Client: This site sets acidic side chains beside greasy ones, so a binder has to pair charges while covering hydrophobic surface. The target is a reductase C-terminal domain-containing protein from Caballeronia arvi, and the binder is an antibody Fv.

Target sequence: MAGIPRAGDAVFARTSPEDSGATVLHVRGDLLVGVETINRPRNFLLARTAINRGQRLDVDLFGQGAQPLNAALL

Starting design: VH: QVQLQQSGPGLVKPSQTLSLTCGISGDSITASLAYWNWLRQSPSRGLEWLGRTIYVNSWRNDYAVSMKSRITINPDTSRNQFSLQLNSVTPEDTAVYYCARTLFFSVGGVIVREEVWGRGTLVTVSS VL: QSVLTQPPSASGTPGQRVTISCSGSSSNIGSFNVNWYQQVPGKPPKLLIYYNNKRASGVSDRFSGSKSGTSASLAISGLQSEDEADYYCEAYDSSLKAWVFGGGTKLTVL

In silico complex, binder last:
């Protein structure tokens, strides 16, 4: 996990049954405030960088079933 | 509440530039979590998303690949409006054009989506 | 041709349940959320469903959405005369880098 999520933050999760991969994003509004991954090291690195830079997430795009995280970062 | 007021000419000649403006009342164009869209609708092509502008520390534009070579969306914070320019129009660009705001916000850990649409502007491309 | 395929028409009688299908591909519905819009003639589209199955504010619980694989469905239960409208599905497409719509379904209430 990277970041400091709080109670009341929204959670977006994406899973892949084929390789048991998962990405869970914690957002406050559209501000990315936390990330948890299983078997998704690129998403973890992208999200950690985005959290440190205060980048925002396209919550319209990412929601359920979004493509790679870098496509949803604003 | 928030309202969108569209303006612009309804008739444009082929090869010219289509220009439309969407004025915003009841909220700021720089409001957090707002996405400012242009769309169009015609009998032959149906509903089409053209592009959007988003304020994220600075303005970011995303355009449909099919439109990318001809489209520009310009936010204007001083007038609280955003515009569409579509270059080199043909009769196939004849449509009702819409501006729309998509807003996302959190309620109890759940993201809620709201939309406001302009009334639409019929633009005819004809000699 | 619309990227997402919907039947051009649907009908039902008051009180019945009707479904409207939306067929896409792995580059759109298979990977991204589905939204549904209602359009009454002469008015702009109105958001009904987002995130596949979440109702927009003020939308009756008679409307529901679902998604399976590369297909989505809008269901309207307890059909009423005011449900007579055009209905459109929408999803993002990664190849086109755009939100794409179905061709629309004209619902007639008999």
């Amino acid at each position: 996990m990277a970041g400091i999520p709080r109670a009341g933050d929204a959670v977006f999760a994406r899973t892949s049954p084929e390789d048991s991969g998962a990405t869970v994003l914690h957002v406050r509004g559209d501000l990315l405030v936390g990330v948890e991954t299983i078997n998704r090291p690129r998403n973890f690195l992208l999200a950690r960088t985005a959290i440190n830079r205060g980048q925002r997430l396209d919550v319209d795009l990412f929601g359920q079933g979004a493509q790679p995280l870098n496509a949803a970062l604003l | 509440q928030v309202q969108l007021q569209q303006s612009g000419p309804g008739l444009v000649k082929p090869s010219q530039t289509l220009s439309l403006t969407c004025g915003i009342s009841g909220d700021s164009i720089t409001a957090s979590l707002a996405y400012w869209n242009w769309l169009r609708q015609s009998p032959s092509r149906g509903l089409e998303w053209l592009g959007r502008t988003i304020y994220v520390n600075s303005w970011r534009n995303d355009y449909a690949v099919s439109m990318k070579s001809r489209i520009t969306i310009n936010p204007d914070t001083s007038r609280n409006q955003f515009s569409l320019q579509l270059n080199s129009v043909t009769p196939e660009d004849t449509a009702v054009y819409y501006c729309a705001r998509t807003l996302f916000f959190s309620v109890g850990g759940v993201i809620v989506r709201e939309e406001v649409w302009g009334r639409g502007t019929l633009v005819t491309v004809s000699s | 041709q619309s990227v997402l395929t919907q039947p051009p028409s649907a009908s039902g009688t008051p009180g019945q349940r009707v479904t409207i299908s939306c067929s896409g591909s792995s580059s759109n519905i298979g990977s991204f959320n589905v939204n549904w819009y209602q359009q009454v003639p002469g008015k702009p589209p109105k958001l009904l469903i987002y995130y596949n199955n979440k109702r927009a504010s003020g939308v009756s619980d008679r409307f529901s959405g679902s998604k399976s694989g590369t297909s989505a469905s809008l269901a309207i239960s307890g059909l009423q005369s005011e449900d007579e409208a055009d209905y459109y599905c929408e999803a993002y497409d990664s190849s086109l880098k755009a939100w794409v719509f179905g061709g629309g379904t004209k619902l007639t209430v008999l």

Consultant: All structures and binding effects here are computed predictions, not measurements. Numbering runs sequentially along each chain. Binder residues carry VH or VL, and the rest belong to the target.

Client: Does VH Asn57Ser reduce binding to the target?

Consultant: No, predicted binding holds. Neither side chain makes steady contact from this CDR-H2 position, which probably explains the indifference. VH Val56 loses its packing on Leu74, and VL Trp99 on Asp60, at no evident cost. The starting design remains the current lead.

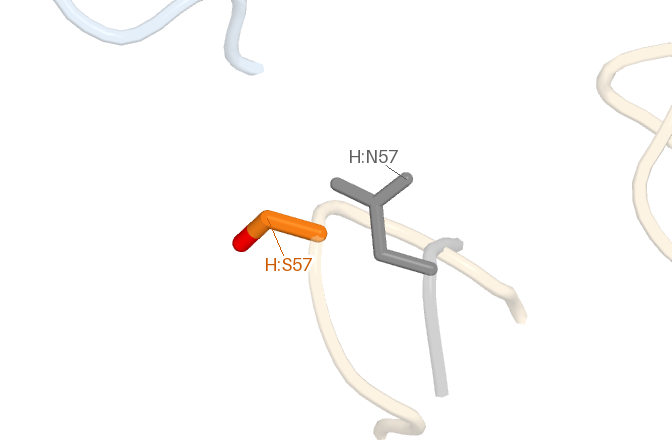
VH Asn57Ser has no target residue near enough to draw; close-ups show old side chains in gray, new ones in orange and target residues in blue. Each close-up shows one of several predicted models, with close polar atoms joined by dashes; some don't hold up in repeat predictions, and the text doesn't count them.

Client: What does VH Tyr35Pro/VL Tyr92Trp do to affinity?

Consultant: Reduces it, in the prediction. In the current lead, VH Tyr35 in CDR-H1 grazes Asp58, Val59 and their neighbors, while VL Tyr92 in CDR-L3 packs against Leu61. The candidate has no reliable pose. Proline could distort the backbone, or tryptophan could crowd its surroundings.

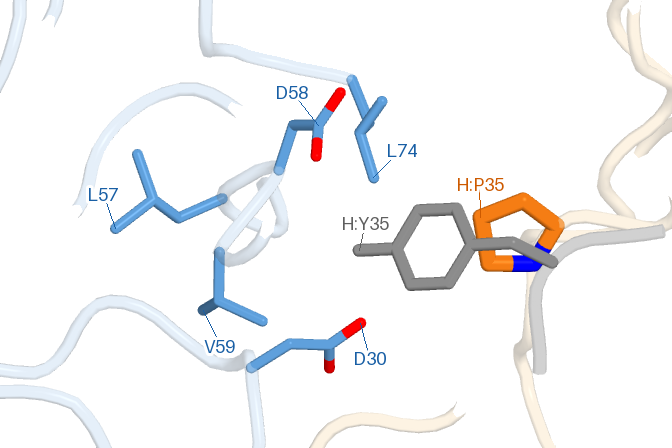
VH Tyr35Pro, laid onto the earlier pose, with target Asp30, Leu57, Asp58, Val59 and Leu74.

Client: Would VH Tyr35Thr/VL Ser31Ala/VL Tyr51Phe be a step backward?

Consultant: Yes, predicted binding worsens, and the placement becomes uncertain. VL Ser31 bonds to Ala66 through its backbone, which alanine could also do. VL Tyr51 in CDR-L2 rests on Phe12 and Gly63 and hydrogen-bonds to the Val59 backbone, whereas phenylalanine lacks the hydroxyl. That loss or the missing VH Tyr35 ring could be responsible.

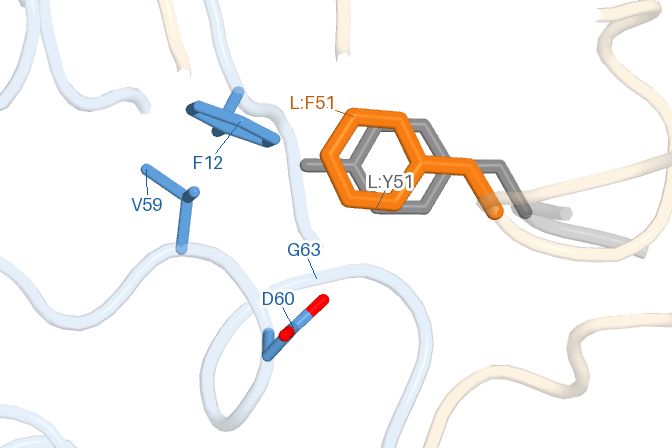
VL Tyr51Phe with target Phe12, Val59, Asp60 and Gly63.

Client: What's the binding verdict on VL Phe32Ser/VL Tyr92Leu?

Consultant: Indifferent: no real predicted change. VL Phe32 in CDR-L1 covers Leu61, Ala66 and Gln67, while serine instead hydrogen-bonds to the Gln64 backbone. VL Leu92 keeps Leu61 covered and reaches Gln64 and Gln67, perhaps compensating. Neither ring seems essential, but the current lead stays.

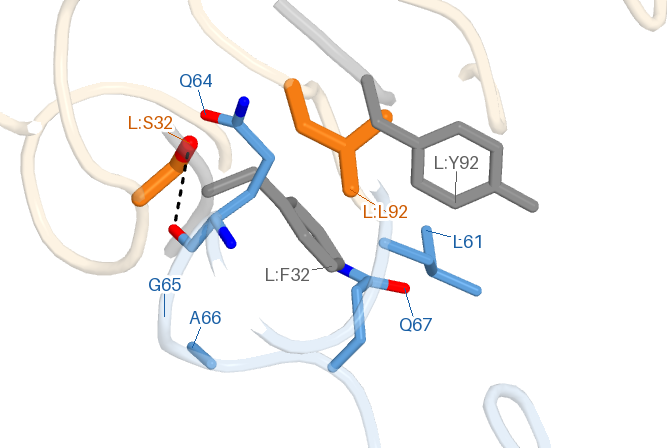
VL Phe32Ser/VL Tyr92Leu with target Leu61, Gln64, Gly65, Ala66 and Gln67.

Client: Does VH Tyr35Asn/VL Phe32Leu reduce the binder's affinity?

Consultant: Yes, it is predicted to, and no dependable pose emerges. Leucine keeps the hydrophobic character of VL Phe32, and even serine is tolerated there alongside VL Leu92. Suspicion therefore falls on VH Tyr35, light as its contacts are, though it is not changed alone.

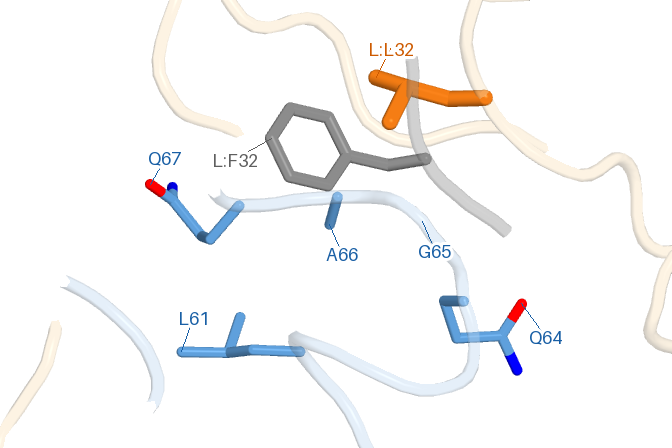
VL Phe32Leu with target Leu61, Gln64, Gly65, Ala66 and Gln67.

Client: Does VL Ser31Trp weaken binding?

Consultant: No, modelled binding holds. The backbone hydrogen bond to Ala66 gives way to tryptophan packing on Gln67. This CDR-L1 position apparently has room for bulk without rewarding it, so the swap is not kept.

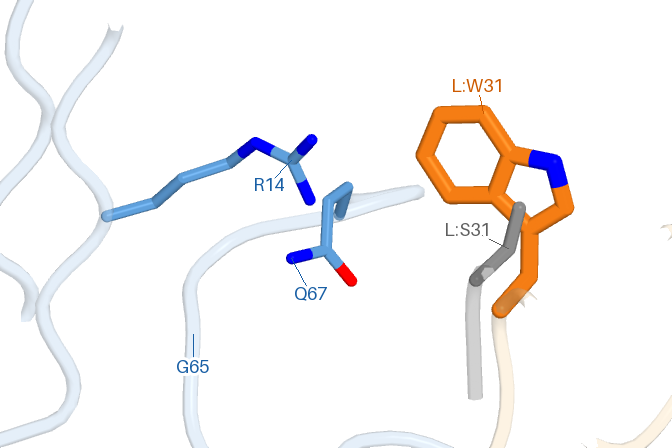
VL Ser31Trp with target Arg14, Gly65 and Gln67.

Client: What does VH Tyr55Ile/VL Tyr92Phe do to affinity?

Consultant: Leaves it alone, as predicted. VH position 55 in CDR-H2 bonds to Arg56 through its backbone, and isoleucine does the same. VL Phe92 still packs on Leu61, suggesting that this contact needs hydrophobic surface and can spare the hydroxyl. The current lead is unchanged.

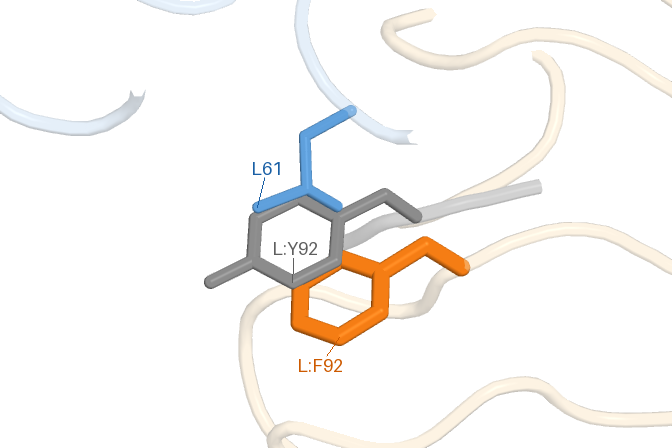
VL Tyr92Phe with target Leu61.

Client: Would VH Ile54Phe/VL Ser31Asn be a step backward?

Consultant: No, a predicted step forward, and it becomes the current lead. In CDR-H2, VH Ile54 only brushes Leu74, while the larger phenylalanine packs against it. VL Asn31 gives up the Ala66 backbone bond and just skims Gln64 and Gly65.

Elsewhere, VH Arg52 adds a salt bridge to Asp60, VH Tyr35 packs on Asp60 and VH Leu33 on Val59, while some hydrogen bonds go. The same shifts appear with VL Phe32Ser/VL Tyr92Leu without benefit, so covering Leu74 is the more plausible explanation, though neither swap is isolated.

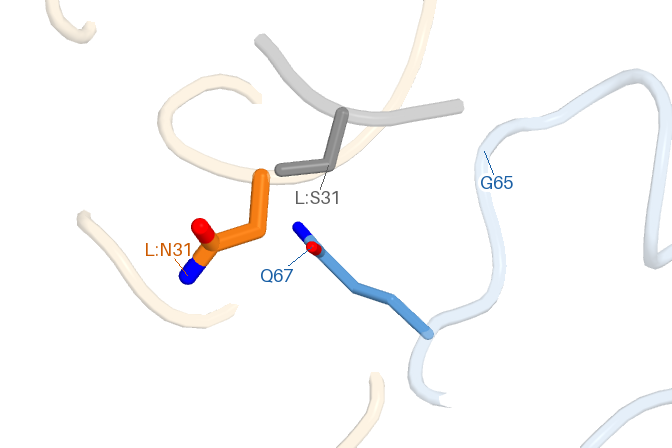
VL Ser31Asn with target Gly65 and Gln67.

Client: What's the binding verdict on VH Asn57Ser/VH Phe104Leu?

Consultant: Indifferent: predicted binding is about the same. Either residue at VH position 57 only grazes Arg56. In CDR-H3, leucine packs on Val59 and Asp60 as phenylalanine does, so the ring looks dispensable. VH Tyr35 gains a hydrogen bond to the Asp60 backbone, but the current lead stands.

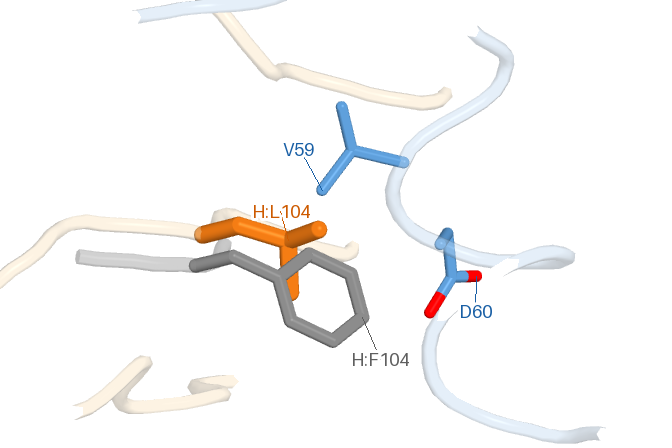
VH Phe104Leu with target Val59 and Asp60.

Client: Does VH Ser32Arg/VH Arg60Met/VL Asn35Thr reduce affinity?

Consultant: No, it leaves predicted affinity as is. VH Ser32 lies lightly against Gly29 and Asp30, but arginine finds no steady partner, despite that nearby acid. VH Met60 loosens the packing on Leu74, and VL Thr35 drops a faint contact with Gln64. VH Arg113 also loses its salt bridge to Asp60, perhaps offset by new CDR-L1 contacts with Gln64, Ala66 and Gln67. Nothing is carried forward.

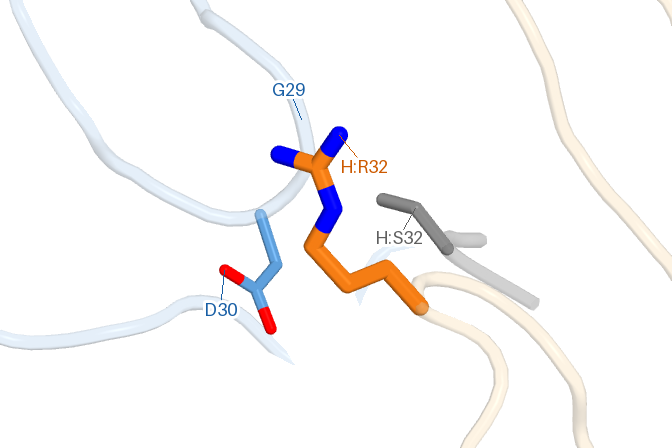
VH Ser32Arg with target Gly29 and Asp30.

Client: Does VH Asn57Ser alone reduce binding in the current lead?

Consultant: No, computed binding holds. Serine, like asparagine, just brushes Arg56, and nothing else shifts. Either small polar residue seems to serve, so the current lead stays.

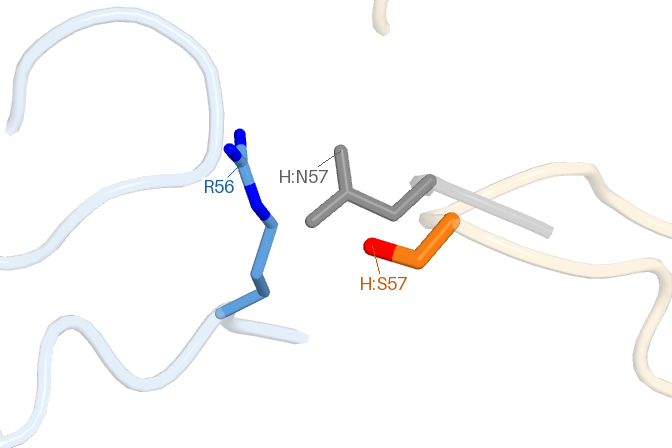
VH Asn57Ser with target Arg56.

Client: What does VH Tyr35His/VH Phe104Tyr/VL Phe32Lys do to affinity?

Consultant: Reduces it sharply in the prediction, leaving no trustworthy pose. In the current lead, VH Tyr35 hydrogen-bonds to the Val59 backbone and packs on Asp60, which the shorter histidine may not manage. VH Tyr104 would bring a hydroxyl to the packing around Val59, and VL Lys32 puts a charge where a ring lies along Gln64, Gly65 and Ala66. Any of these could hurt.

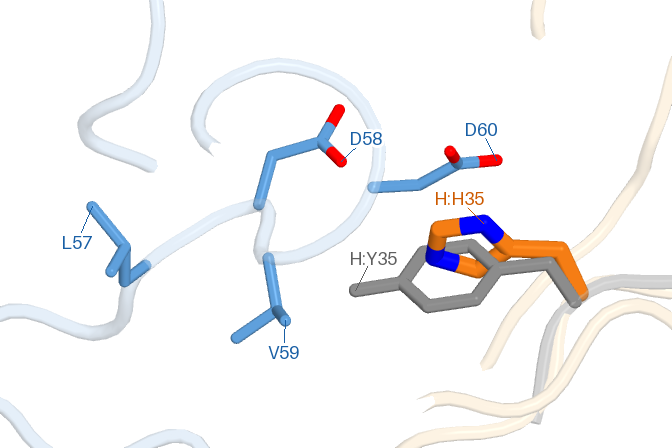
VH Tyr35His, laid onto the earlier pose, with target Leu57, Asp58, Val59 and Asp60.

Client: Would VH Asn57Ser/VH Leu103Arg/VL Phe32Leu be a step backward?

Consultant: No, a step forward in predicted binding, so all three swaps enter the current lead. VH Ser57 still grazes Arg56, and VH position 103 in CDR-H3 makes no steady contact before or after. VL Leu32 keeps Gln64 and Gly65 but releases Ala66, while VL Asn35 gains a hydrogen bond to Gln64. The smaller leucine may let CDR-L1 settle, or arginine may act indirectly; the contacts don't decide it. Leucine's acceptance here also adds to the suspicion against VH Tyr35Asn, its earlier partner.

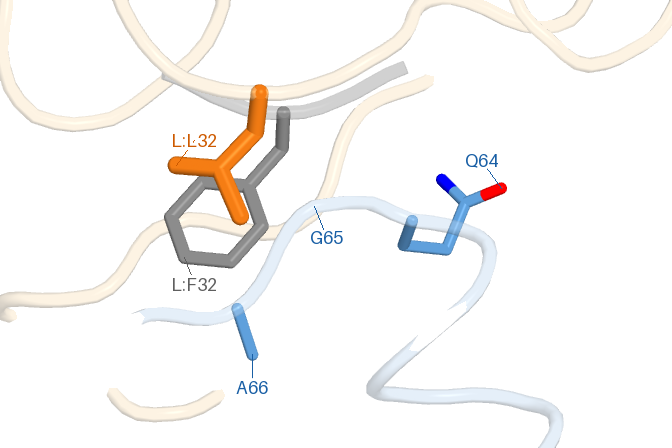
VL Phe32Leu with target Gln64, Gly65 and Ala66.

Client: What's the binding verdict on VH Phe104Leu alone?

Consultant: Favorable: stronger predicted binding, and this is now the current lead. Leucine keeps Val59 and Asp60 but lets go of Phe12. VH Leu33 moves from Gly29 and Asp30 onto Phe12, and VH Tyr35 trades packing on Val59 for packing and a hydrogen bond with Asp58. The smaller side chain may give these neighbors room. The same swap is neutral in the earlier candidate with VH Asn57Ser, so its benefit seems to depend on the surrounding residues.

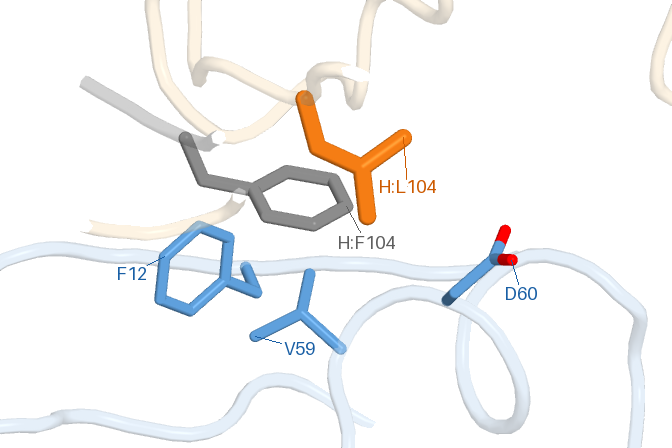
VH Phe104Leu with target Phe12, Val59 and Asp60.

Client: Does VH Phe54Ile/VH Tyr55Leu/VH Ser106Tyr reduce affinity?

Consultant: Yes, predicted affinity falls steeply. VH Ile54 still packs on Leu74, and VH position 55 has no steady contact either way. In CDR-H3, VH Ser106 hydrogen-bonds to the Val11 backbone and rests on Phe12. Tyrosine abandons that bond for one to the Gly29 backbone and spreads over Ala10, Phe12, Gly29 and Val59. Meanwhile VH Leu33 loses Phe12 and VH Tyr35 loses Asp58. The new ring may displace better interactions despite touching more of the target, though the other swaps could share the blame.

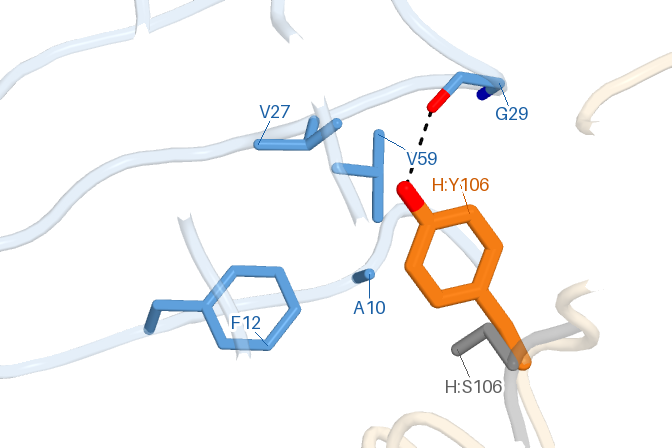
VH Ser106Tyr, with the old binder laid onto the new pose, beside target Ala10, Phe12, Val27, Gly29 and Val59.

Client: Does VH Arg52Ile/VH Arg60Lys/VH Leu104Tyr reduce binding?

Consultant: Yes, by a large margin in the prediction, with no settled pose. VH Arg52 in CDR-H2 forms salt bridges with Asp58 and Asp60, which isoleucine cannot, making it a natural suspect. But lysine also replaces the arginine packed on Leu74, and tyrosine again enlarges VH position 104 against Val59 and Asp60, so the cause stays open.

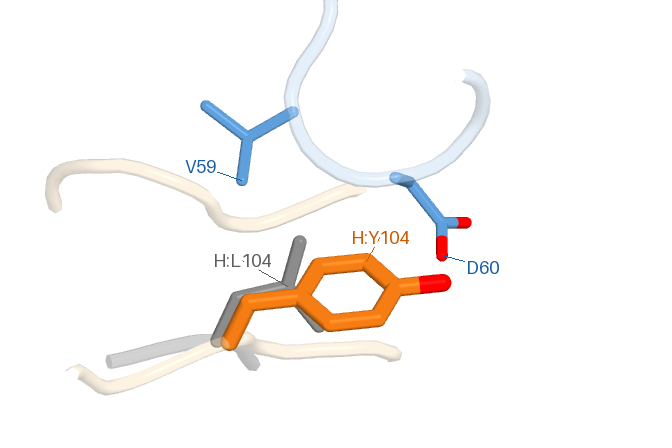
VH Leu104Tyr, laid onto the earlier pose, with target Val59 and Asp60.

Client: Which design is best overall?

Consultant: The one carrying VH Ile54Phe/VH Asn57Ser/VH Leu103Arg/VH Phe104Leu/VL Ser31Asn/VL Phe32Leu. Its predicted binding is far better than the start's, and its modelled interface is confident.

Final design: VH: QVQLQQSGPGLVKPSQTLSLTCGISGDSITASLAYWNWLRQSPSRGLEWLGRTFYVSSWRNDYAVSMKSRITINPDTSRNQFSLQLNSVTPEDTAVYYCARTRLFSVGGVIVREEVWGRGTLVTVSS VL: QSVLTQPPSASGTPGQRVTISCSGSSSNIGNLNVNWYQQVPGKPPKLLIYYNNKRASGVSDRFSGSKSGTSASLAISGLQSEDEADYYCEAYDSSLKAWVFGGGTKLTVL

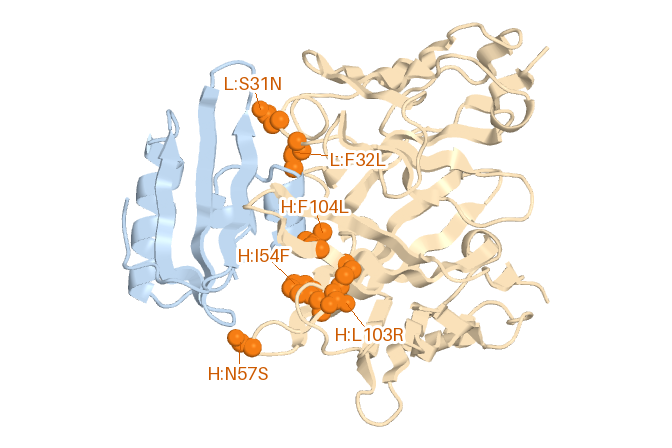
The final complex, with the target in pale blue, the binder in pale orange and side chains that differ from the start as orange spheres.

Client: So what does this target want from a binder?

Consultant: The predictions favor positive charge at Asp58 and Asp60, supplied by VH Arg52, with VH Arg113 also pairing with Asp60. They favor tyrosine at VH position 35, packing on both acids and hydrogen-bonding to Asp58 and the adjoining helix backbone.

Around that center they favor modest hydrophobic side chains: VH Leu33 and VH Ile111 on Phe12 and Val59, and VH Leu104 on Val59 and Asp60. Rings suit the flanks, with VH Phe54 on Leu74, and VL Tyr92 and VL Trp99 on Leu61, although VL position 92 also accepts leucine or phenylalanine.

Small polar residues suit the hydrogen-bonding spots: VL Asn33 and VL Asn35 at Gln64, and VH Ser106 at the Val11 backbone. VH Ser57 bonds to Asp30 and Arg56 in the final model, though that swap alone is neutral.

The predictions argue against replacing VH Tyr35 or VH Arg52, and against tyrosine at VH positions 104 or 106. Each of those warnings comes from combined swaps, and the most consistent concerns VH Tyr35, since every candidate without it loses a reliable pose.